# A nanobody against ribosomal large subunit pseudouridine synthase D

Target, ribosomal large subunit pseudouridine synthase D from Enterobacteriaceae: MAQRVQLTATISENQLGQRLDQALAEMFPDYSRSRIKEWILNQRVLVNGQLCDKPKEKVLGGEQVAIDAEIDEEIRFEAQDIPLDIVYEDDDILVINKPRDLVCASGRR

Starting nanobody, numbered sequentially along its chain: QVQLQESGGGLVQAGGSLRLSCAASGSISSDSFRGWYRQAPGKQREFVAISAVTATNYAGSVKGRFTISRDNAKNTVYLQMNSLEPEDTAVYYCNVFMNGRQYWGQGTQVTVSA

In silico complex, binder last:
């Protein structure tokens, strides 16, 4: 099931000059910088009431931020929670031992 | 489509109070962000208050004086403004943010005289 994520805070004056994605990742440490960047790019983030889709945009401090996003548990499951037993890996091929039920998770694409 | 209409603005003396209302037509999810922004003459629009289901946030300049609230049954968000100061003079705009989209009202004028 998807989890709804709703976050709001004010960017600290101590973060002046940081990239937006860096500043938000520091403010919301439960979420990775990559996930924060994805939310910005997908227009899930307001800065001072304006949608921002530029993760590299520099912050000034004092901006109000609102994030309205979702976490798909199947995506998180793949990324986080199954230890992979790597059997073989090179630049072109990865072979792993994994549970058969990962094969049945077809809704990703 | 969501349409927002603000009301409750007007002229008030410093120290006074006003309550703004923002009525929504159309479907608003109960867990949308709802907010208030304002724009004074010659300034950029600035954040005032925002409410989600479990969280609120206020601009530092209004914290302790303004209170955002919502009535989901009436599709309405409110801003109670107490201890008004001349610096609060602005057009106040209602905002809804949901599903990657923003919706704005047309604004209501608040004027605080010294």
């Amino acid at each position: 099931m998807a989890q709804r994520v709703q976050l709001t805070a004010t960017i600290s004056e101590n973060q002046l000059g940081q990239r937006l994605d860096q500043a938000l990742a520091e403010m919301f440490p439960d979420y990775s910088r990559s996930r924060i960047k994805e939310w910005i790019l997908n227009q899930r983030v307001l800065v001072n009431g304006q949608l921002c889709d530029k993760p590299k945009e520099k912050v000034l401090g004092g901006e109000q931020v609102a994030i309205d996003a979702e976490i798909d548990e199947e995506i998180r499951f793949e990324a986080q929670d199954i230890p992979l037993d790597i059997v073989y890996e090179d630049d072109d091929i990865l072979v792993i031992n994994k549970p058969r039920d990962l094969v049945c998770a077809s809704g990703r694409r | 489509q969501v349409q927002l209409q603000e009301s409750g603005g007007g002229l008030v003396q410093a120290g006074g109070s006003l309550r703004l209302s923002c009525a929504a037509s159309g479907s608003i999810s109960s867990d949308s962000f709802r907010g208030w922004y304002r724009q004074a003459p010659g300034k950029q629009r600035e954040f005032v208050a925002i409410s989600a289901v479990t969280a609120t946030n206020y601009a530092g300049s209004v914290k302790g004086r303004f209170t955002i609230s919502r009535d989901n049954a009436k599709n309405t968000v409110y801003l109670q403004m107490n201890s008004l100061e001349p610096e609060d003079t602005a057009v106040y705009y209602c905002n809804v943010f949901m599903n990657g989209r923003q919706y704005w009202g047309q604004g209501t004028q608040v004027t605080v005289s010294a």

All structures and binding outcomes here are computed, not measured.

## The CDR3 and CDR2 loops

Problem: Would the binder swap F97V be considered affinity-maturing?

Solution: No, predicted affinity erodes sharply. F97 in CDR3 rests against target R44, L46, L51, A66 and D68, and with valine no reliable complex emerges. The smaller side chain probably cannot cover this partly hydrophobic patch.

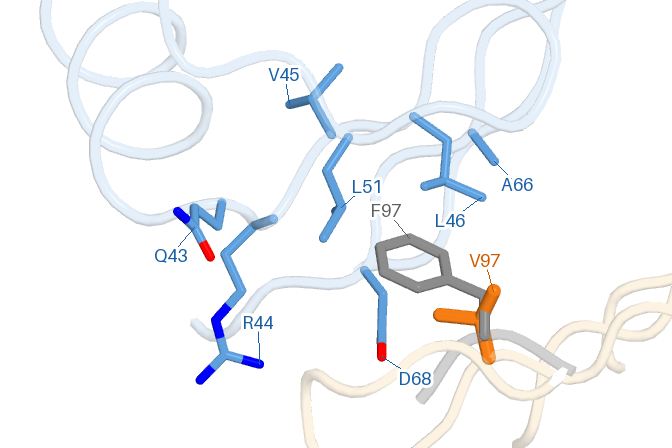
F97V laid onto the earlier pose near R44, L46 and L51, with the old side chain gray, the new one orange and target residues blue. Each close-up shows one of several predicted models, with close polar atoms joined by dashes; the text follows the consensus of the predictions, so the two can differ.

Problem: What is the expected affinity change for N57S?

Solution: A decrease. N57 in CDR2 hydrogen-bonds to target T10, whereas serine only grazes T8, T10 and Q64. It seems too short to keep the bond.

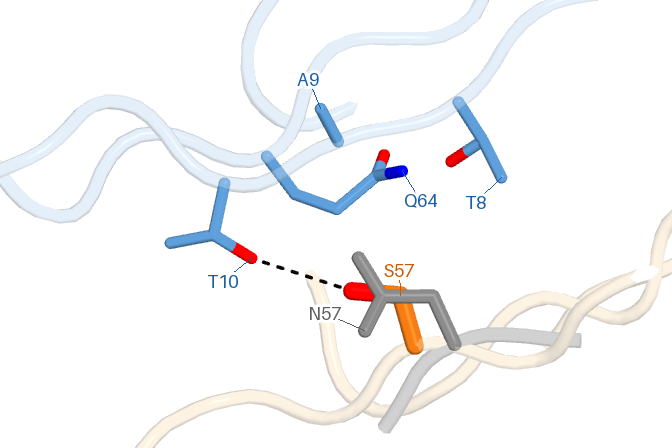
N57S beside target T8, T10 and Q64.

Problem: Does V53M show enhanced predicted affinity over the running best?

Solution: No, comparable. Either side chain at this CDR2 position just brushes target Q6. Binder N57 picks up contact with target Q64, to no evident benefit. The starting design remains the running best.

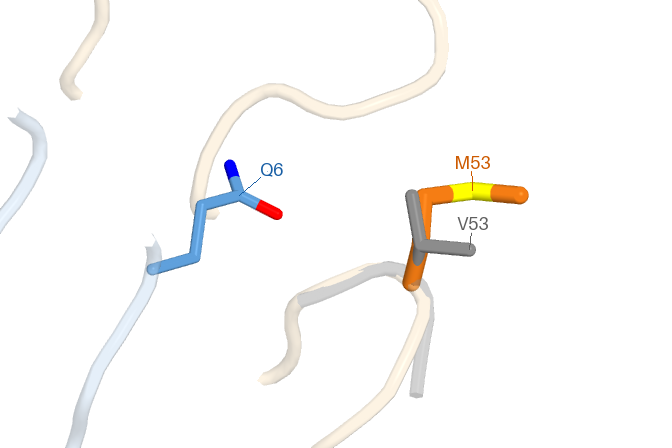
V53M near target Q6.

## Around binder positions 33 and 99

Problem: Is F33E a predicted upgrade?

Solution: No, a steep downgrade. F33 in CDR1 lies across target Q6, T8, A66, I67 and D68, while the glutamate variant finds no convincing placement. Trading a nonpolar ring for a negative charge near target D68 is plausibly costly.

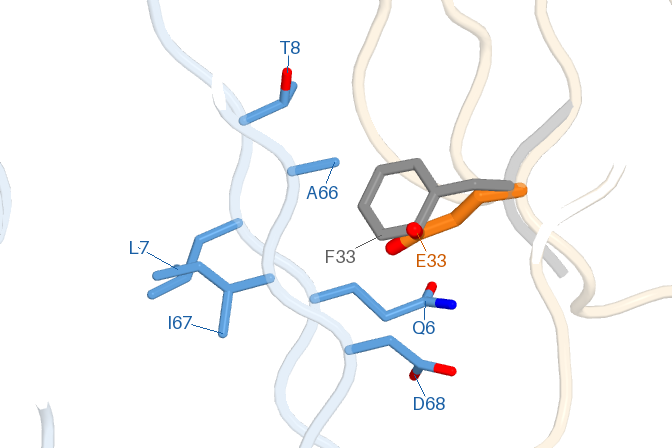
F33E laid onto the earlier pose near target Q6, A66 and D68.

Problem: Is predicted binding gained or reduced with N99G?

Solution: Gained. This CDR3 position keeps its backbone hydrogen bond to target D68 and adds one to R44, while binder F97 now reaches target V45. Glycine's flexibility may let the loop settle closer. N99G joins the running best.

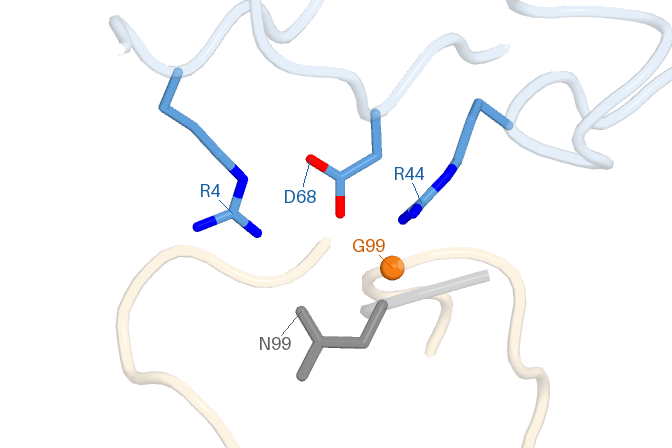
N99G with target R44 and D68.

Problem: After F33W, F97Y and Q102S together, how well is the nanobody expected to bind?

Solution: Probably far less well than before, and its placement becomes uncertain. Both phenylalanines had broad contacts, and Q102 in CDR3 touched target L51 and hydrogen-bonded to the G49 backbone. Larger rings may crowd the site and serine may fall short, but no swap can be blamed alone.

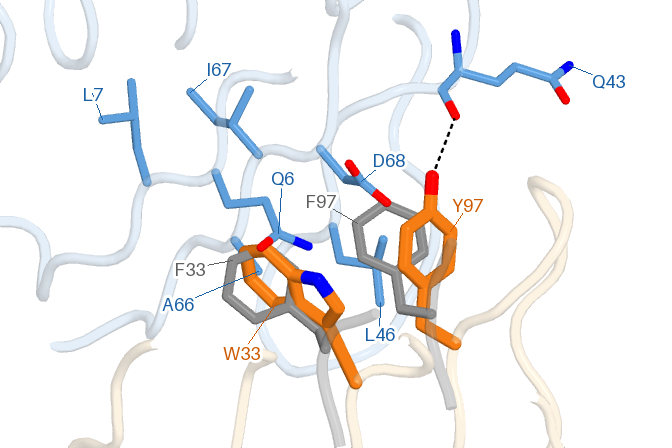
F33W and F97Y near target Q6, L46, A66 and D68.

Problem: Would F33H be predicted to mature affinity?

Solution: No, it erodes it badly. Histidine keeps target Q6 and A66, adds L7 and hydrogen-bonds to the I67 backbone, but gives up T8 and D68. Binder F97 also loses target V45, though binder D31, I50 and A52 gain contacts. A polar ring seems a poor substitute here, even with a new bond.

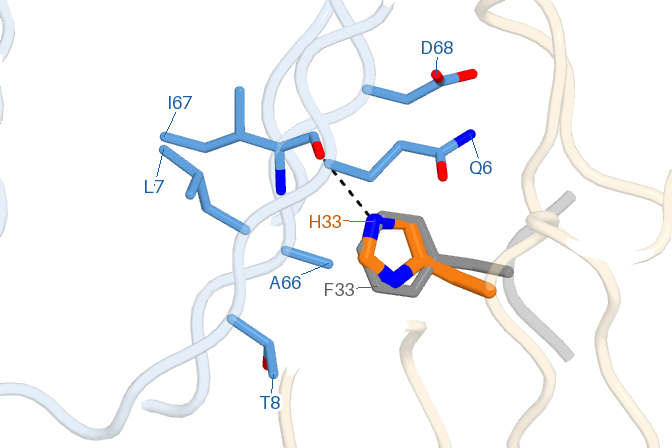
F33H among target Q6, L7, A66 and I67.

Problem: What is the expected affinity change for D31S, F33M and A52R combined?

Solution: A decrease. In CDR1, S31 loses the salt bridge to target R4, and M33 retains only Q6. R52 in CDR2 hydrogen-bonds to target T8 and the Q6 backbone, but binder N57 loses its bond to T10. The losses apparently outweigh the gains, and the N99G design stays ahead.

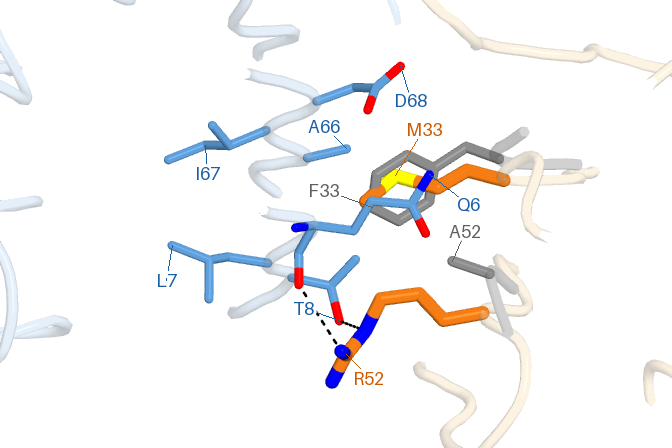
F33M and A52R near target Q6, T8 and A66.

## The face toward target R4, Q6 and T8

Problem: Does A55V show enhanced predicted affinity over the running best?

Solution: Yes, enhanced. Alanine in CDR2 hardly reaches target T8, whereas valine sits against it, and binder F33 gives up its own contact there. The branched, nonpolar side chain probably suits the threonine's methyl group. A55V is carried forward.

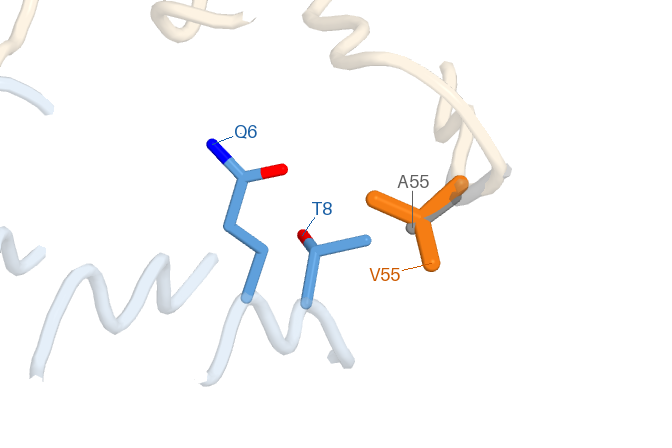
A55V beside target Q6 and T8.

Problem: Is the combination D31E, S32A and M98W a predicted upgrade?

Solution: Yes, an upgrade. In CDR3, M98 only skimmed target D68, while W98 leans on R4, and aromatic rings often pair well with arginine. E31 keeps the backbone bond to target Q6 but lacks the R4 salt bridge, and position 32 stays marginal. Binder Q102 gains target L46, and G99 loses its bond to R44. Credit cannot be divided, and all three swaps enter the running best.

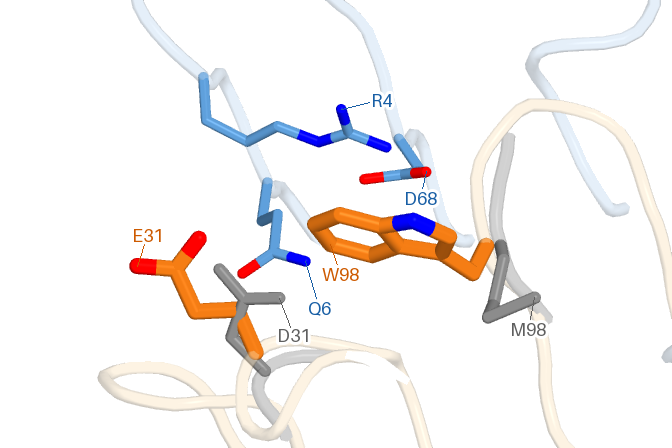
D31E and M98W with target R4, Q6 and D68.

Problem: Is predicted binding gained or reduced with F33Y, V55T and N57A?

Solution: Greatly reduced. Y33 broadens its contacts and hydrogen-bonds to the target backbone at L7 and I67, and T55 bonds to T8. However, A57 loses target T8 and T10, and binder A52 leaves Q6. Shortening position 57 may contribute, as with serine, but its share is unknown.

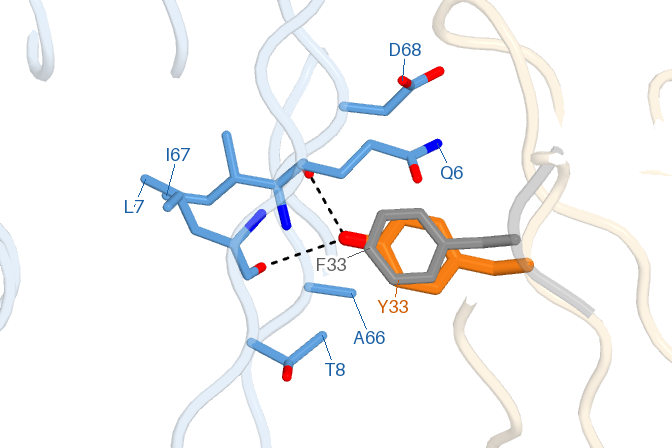
F33Y among target Q6, L7, I67 and D68.

## CDR2 along the target strand

Problem: After N57Y, how well is the nanobody expected to bind?

Solution: Probably far less well than before. Like asparagine, tyrosine contacts target T8 and hydrogen-bonds to T10, and it adds A9 and Q64. Binder A52 loses target Q6, so the bulky ring may displace the loop, but the contacts do not explain so large a drop.

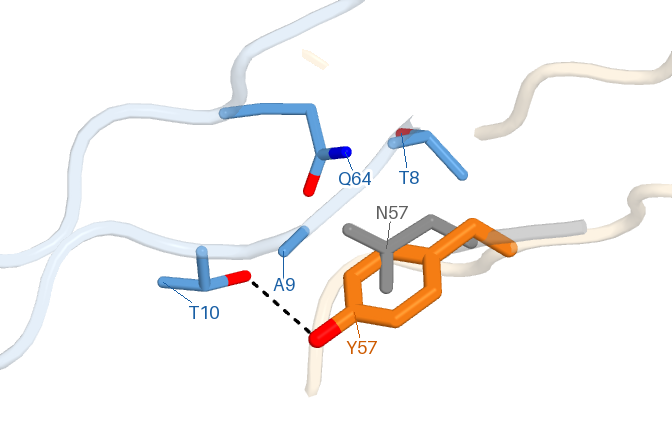
N57Y beside target T8, A9, T10 and Q64.

Problem: Would V53P count as affinity-maturing?

Solution: No, predicted affinity stays flat. Proline, like valine, makes only glancing contact with target Q6. As with methionine, the side chain seems too peripheral to matter.

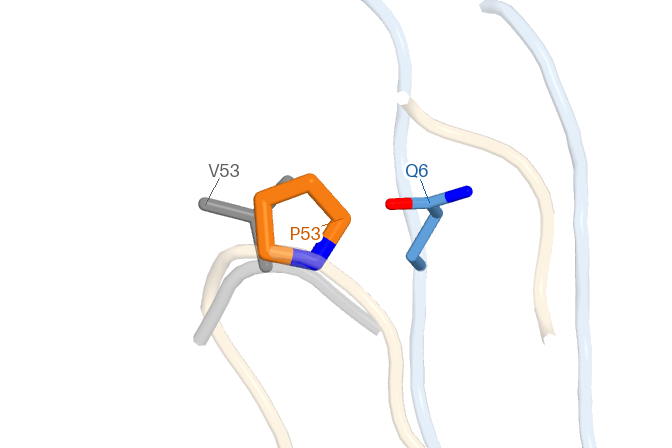
V53P near target Q6.

Problem: What is the expected affinity change for N57E?

Solution: None to speak of. Glutamate keeps the target T8 contact and T10 bond, adding hydrogen bonds to Q64 and the backbone of A9 and T10. Binder F33 also regains target T8. The cost of stripping water from a charge may cancel these gains. N57 stays.

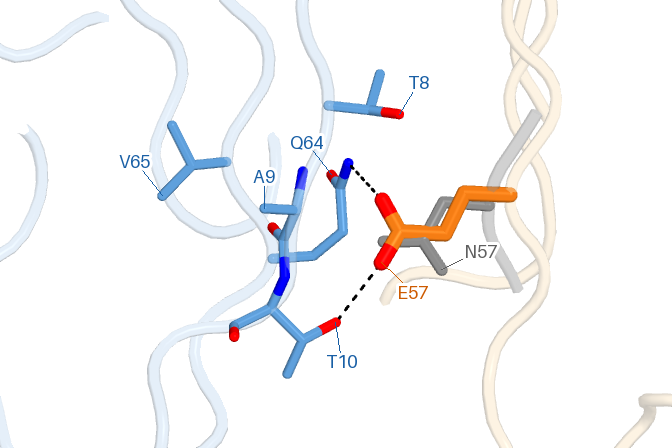
N57E with target A9, T10 and Q64.

## CDR3 and the neighbouring loops

Problem: Does F97G show enhanced predicted affinity over the running best?

Solution: No, severely diminished. Without the ring that covers target R44, V45, L46, L51 and D68, no dependable binding arrangement is found. Together with the valine result, this suggests the patch needs a large side chain.

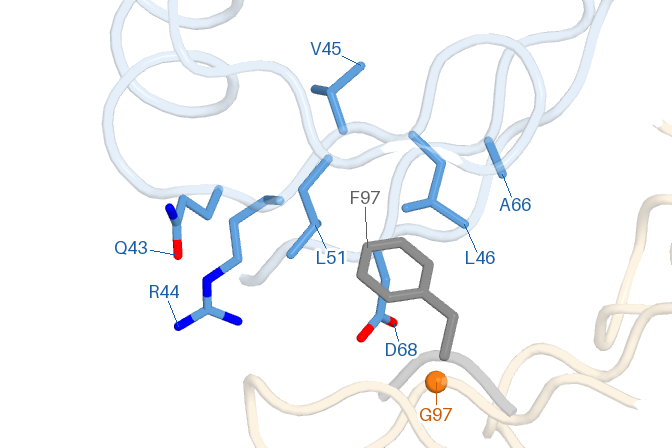
F97G laid onto the earlier pose near target R44, V45, L46 and L51.

Problem: Is W98F a predicted upgrade?

Solution: No, more of a sidegrade. Phenylalanine also rests against target R4, and binder E31 gains a salt bridge to that arginine without any net improvement. Either ring appears to serve, and W98 is retained.

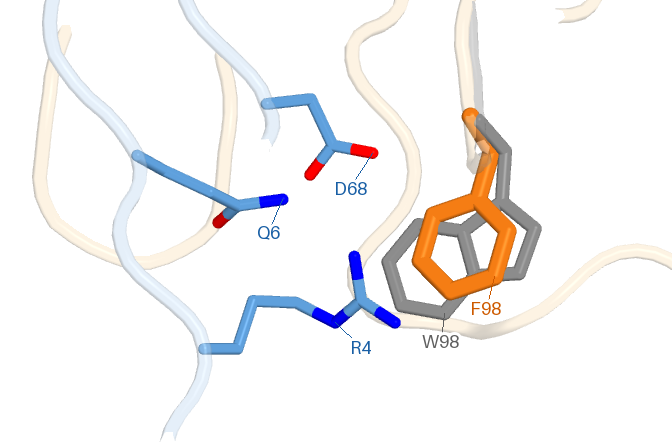
W98F beside target R4.

Problem: Is predicted binding gained or reduced with E31Y, I50V and N57D?

Solution: Sharply reduced. Y31 preserves the backbone bond to target Q6, and position 50 in CDR2 stays at the fringe. D57 loses the bond to target T10 and most contact with T8. Binder A52 leaves target Q6, while framework Y37 gains N48. Position 57 is a plausible culprit, though the swaps are not separated.

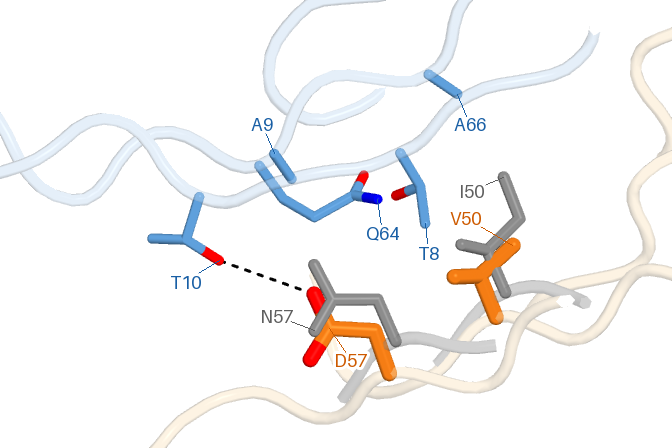
N57D and I50V near target T8, T10 and Q64.

## What the target wants

The best design overall carries D31E, S32A, A55V, M98W and N99G. It is predicted to bind far better than the start, with a confidently modelled interface.

Its sequence: QVQLQESGGGLVQAGGSLRLSCAASGSISSEAFRGWYRQAPGKQREFVAISAVTVTNYAGSVKGRFTISRDNAKNTVYLQMNSLEPEDTAVYYCNVFWGGRQYWGQGTQVTVSA

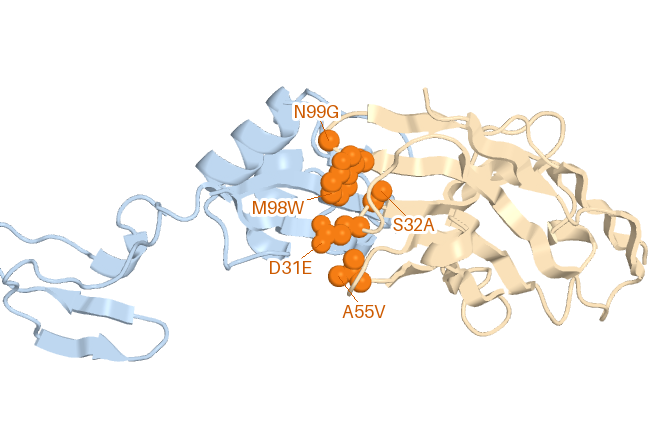
The whole final complex, with the target pale blue, the binder pale orange and side chains that differ from the start as orange spheres.

The predictions favor phenylalanine at two binder anchors: F33 over target Q6, A66 and D68, and F97 over R44, V45, L46, L51 and D68. Around them, they favor nonpolar V55 against target T8 and flexible G99, whose backbone bonds to D68. Position 57 does best with a mid-sized polar side chain, asparagine or glutamate, that reaches target T10.

An aromatic at binder position 98 suits target R4, although its benefit is never isolated. Position 31 bonds to target Q6 through its backbone, and its salt bridge appears optional. Position 53 tolerates variety. Binder Y37, F47 and Q102 complete the interface at target G49, Q64, L46 and L51, but are not tested individually.

The predictions argue against shrinking F97, making position 33 polar or charged, and placing a very short or bulky residue at 57. Extra hydrogen bonds alone are a poor guide, since several variants gain them with no predicted improvement.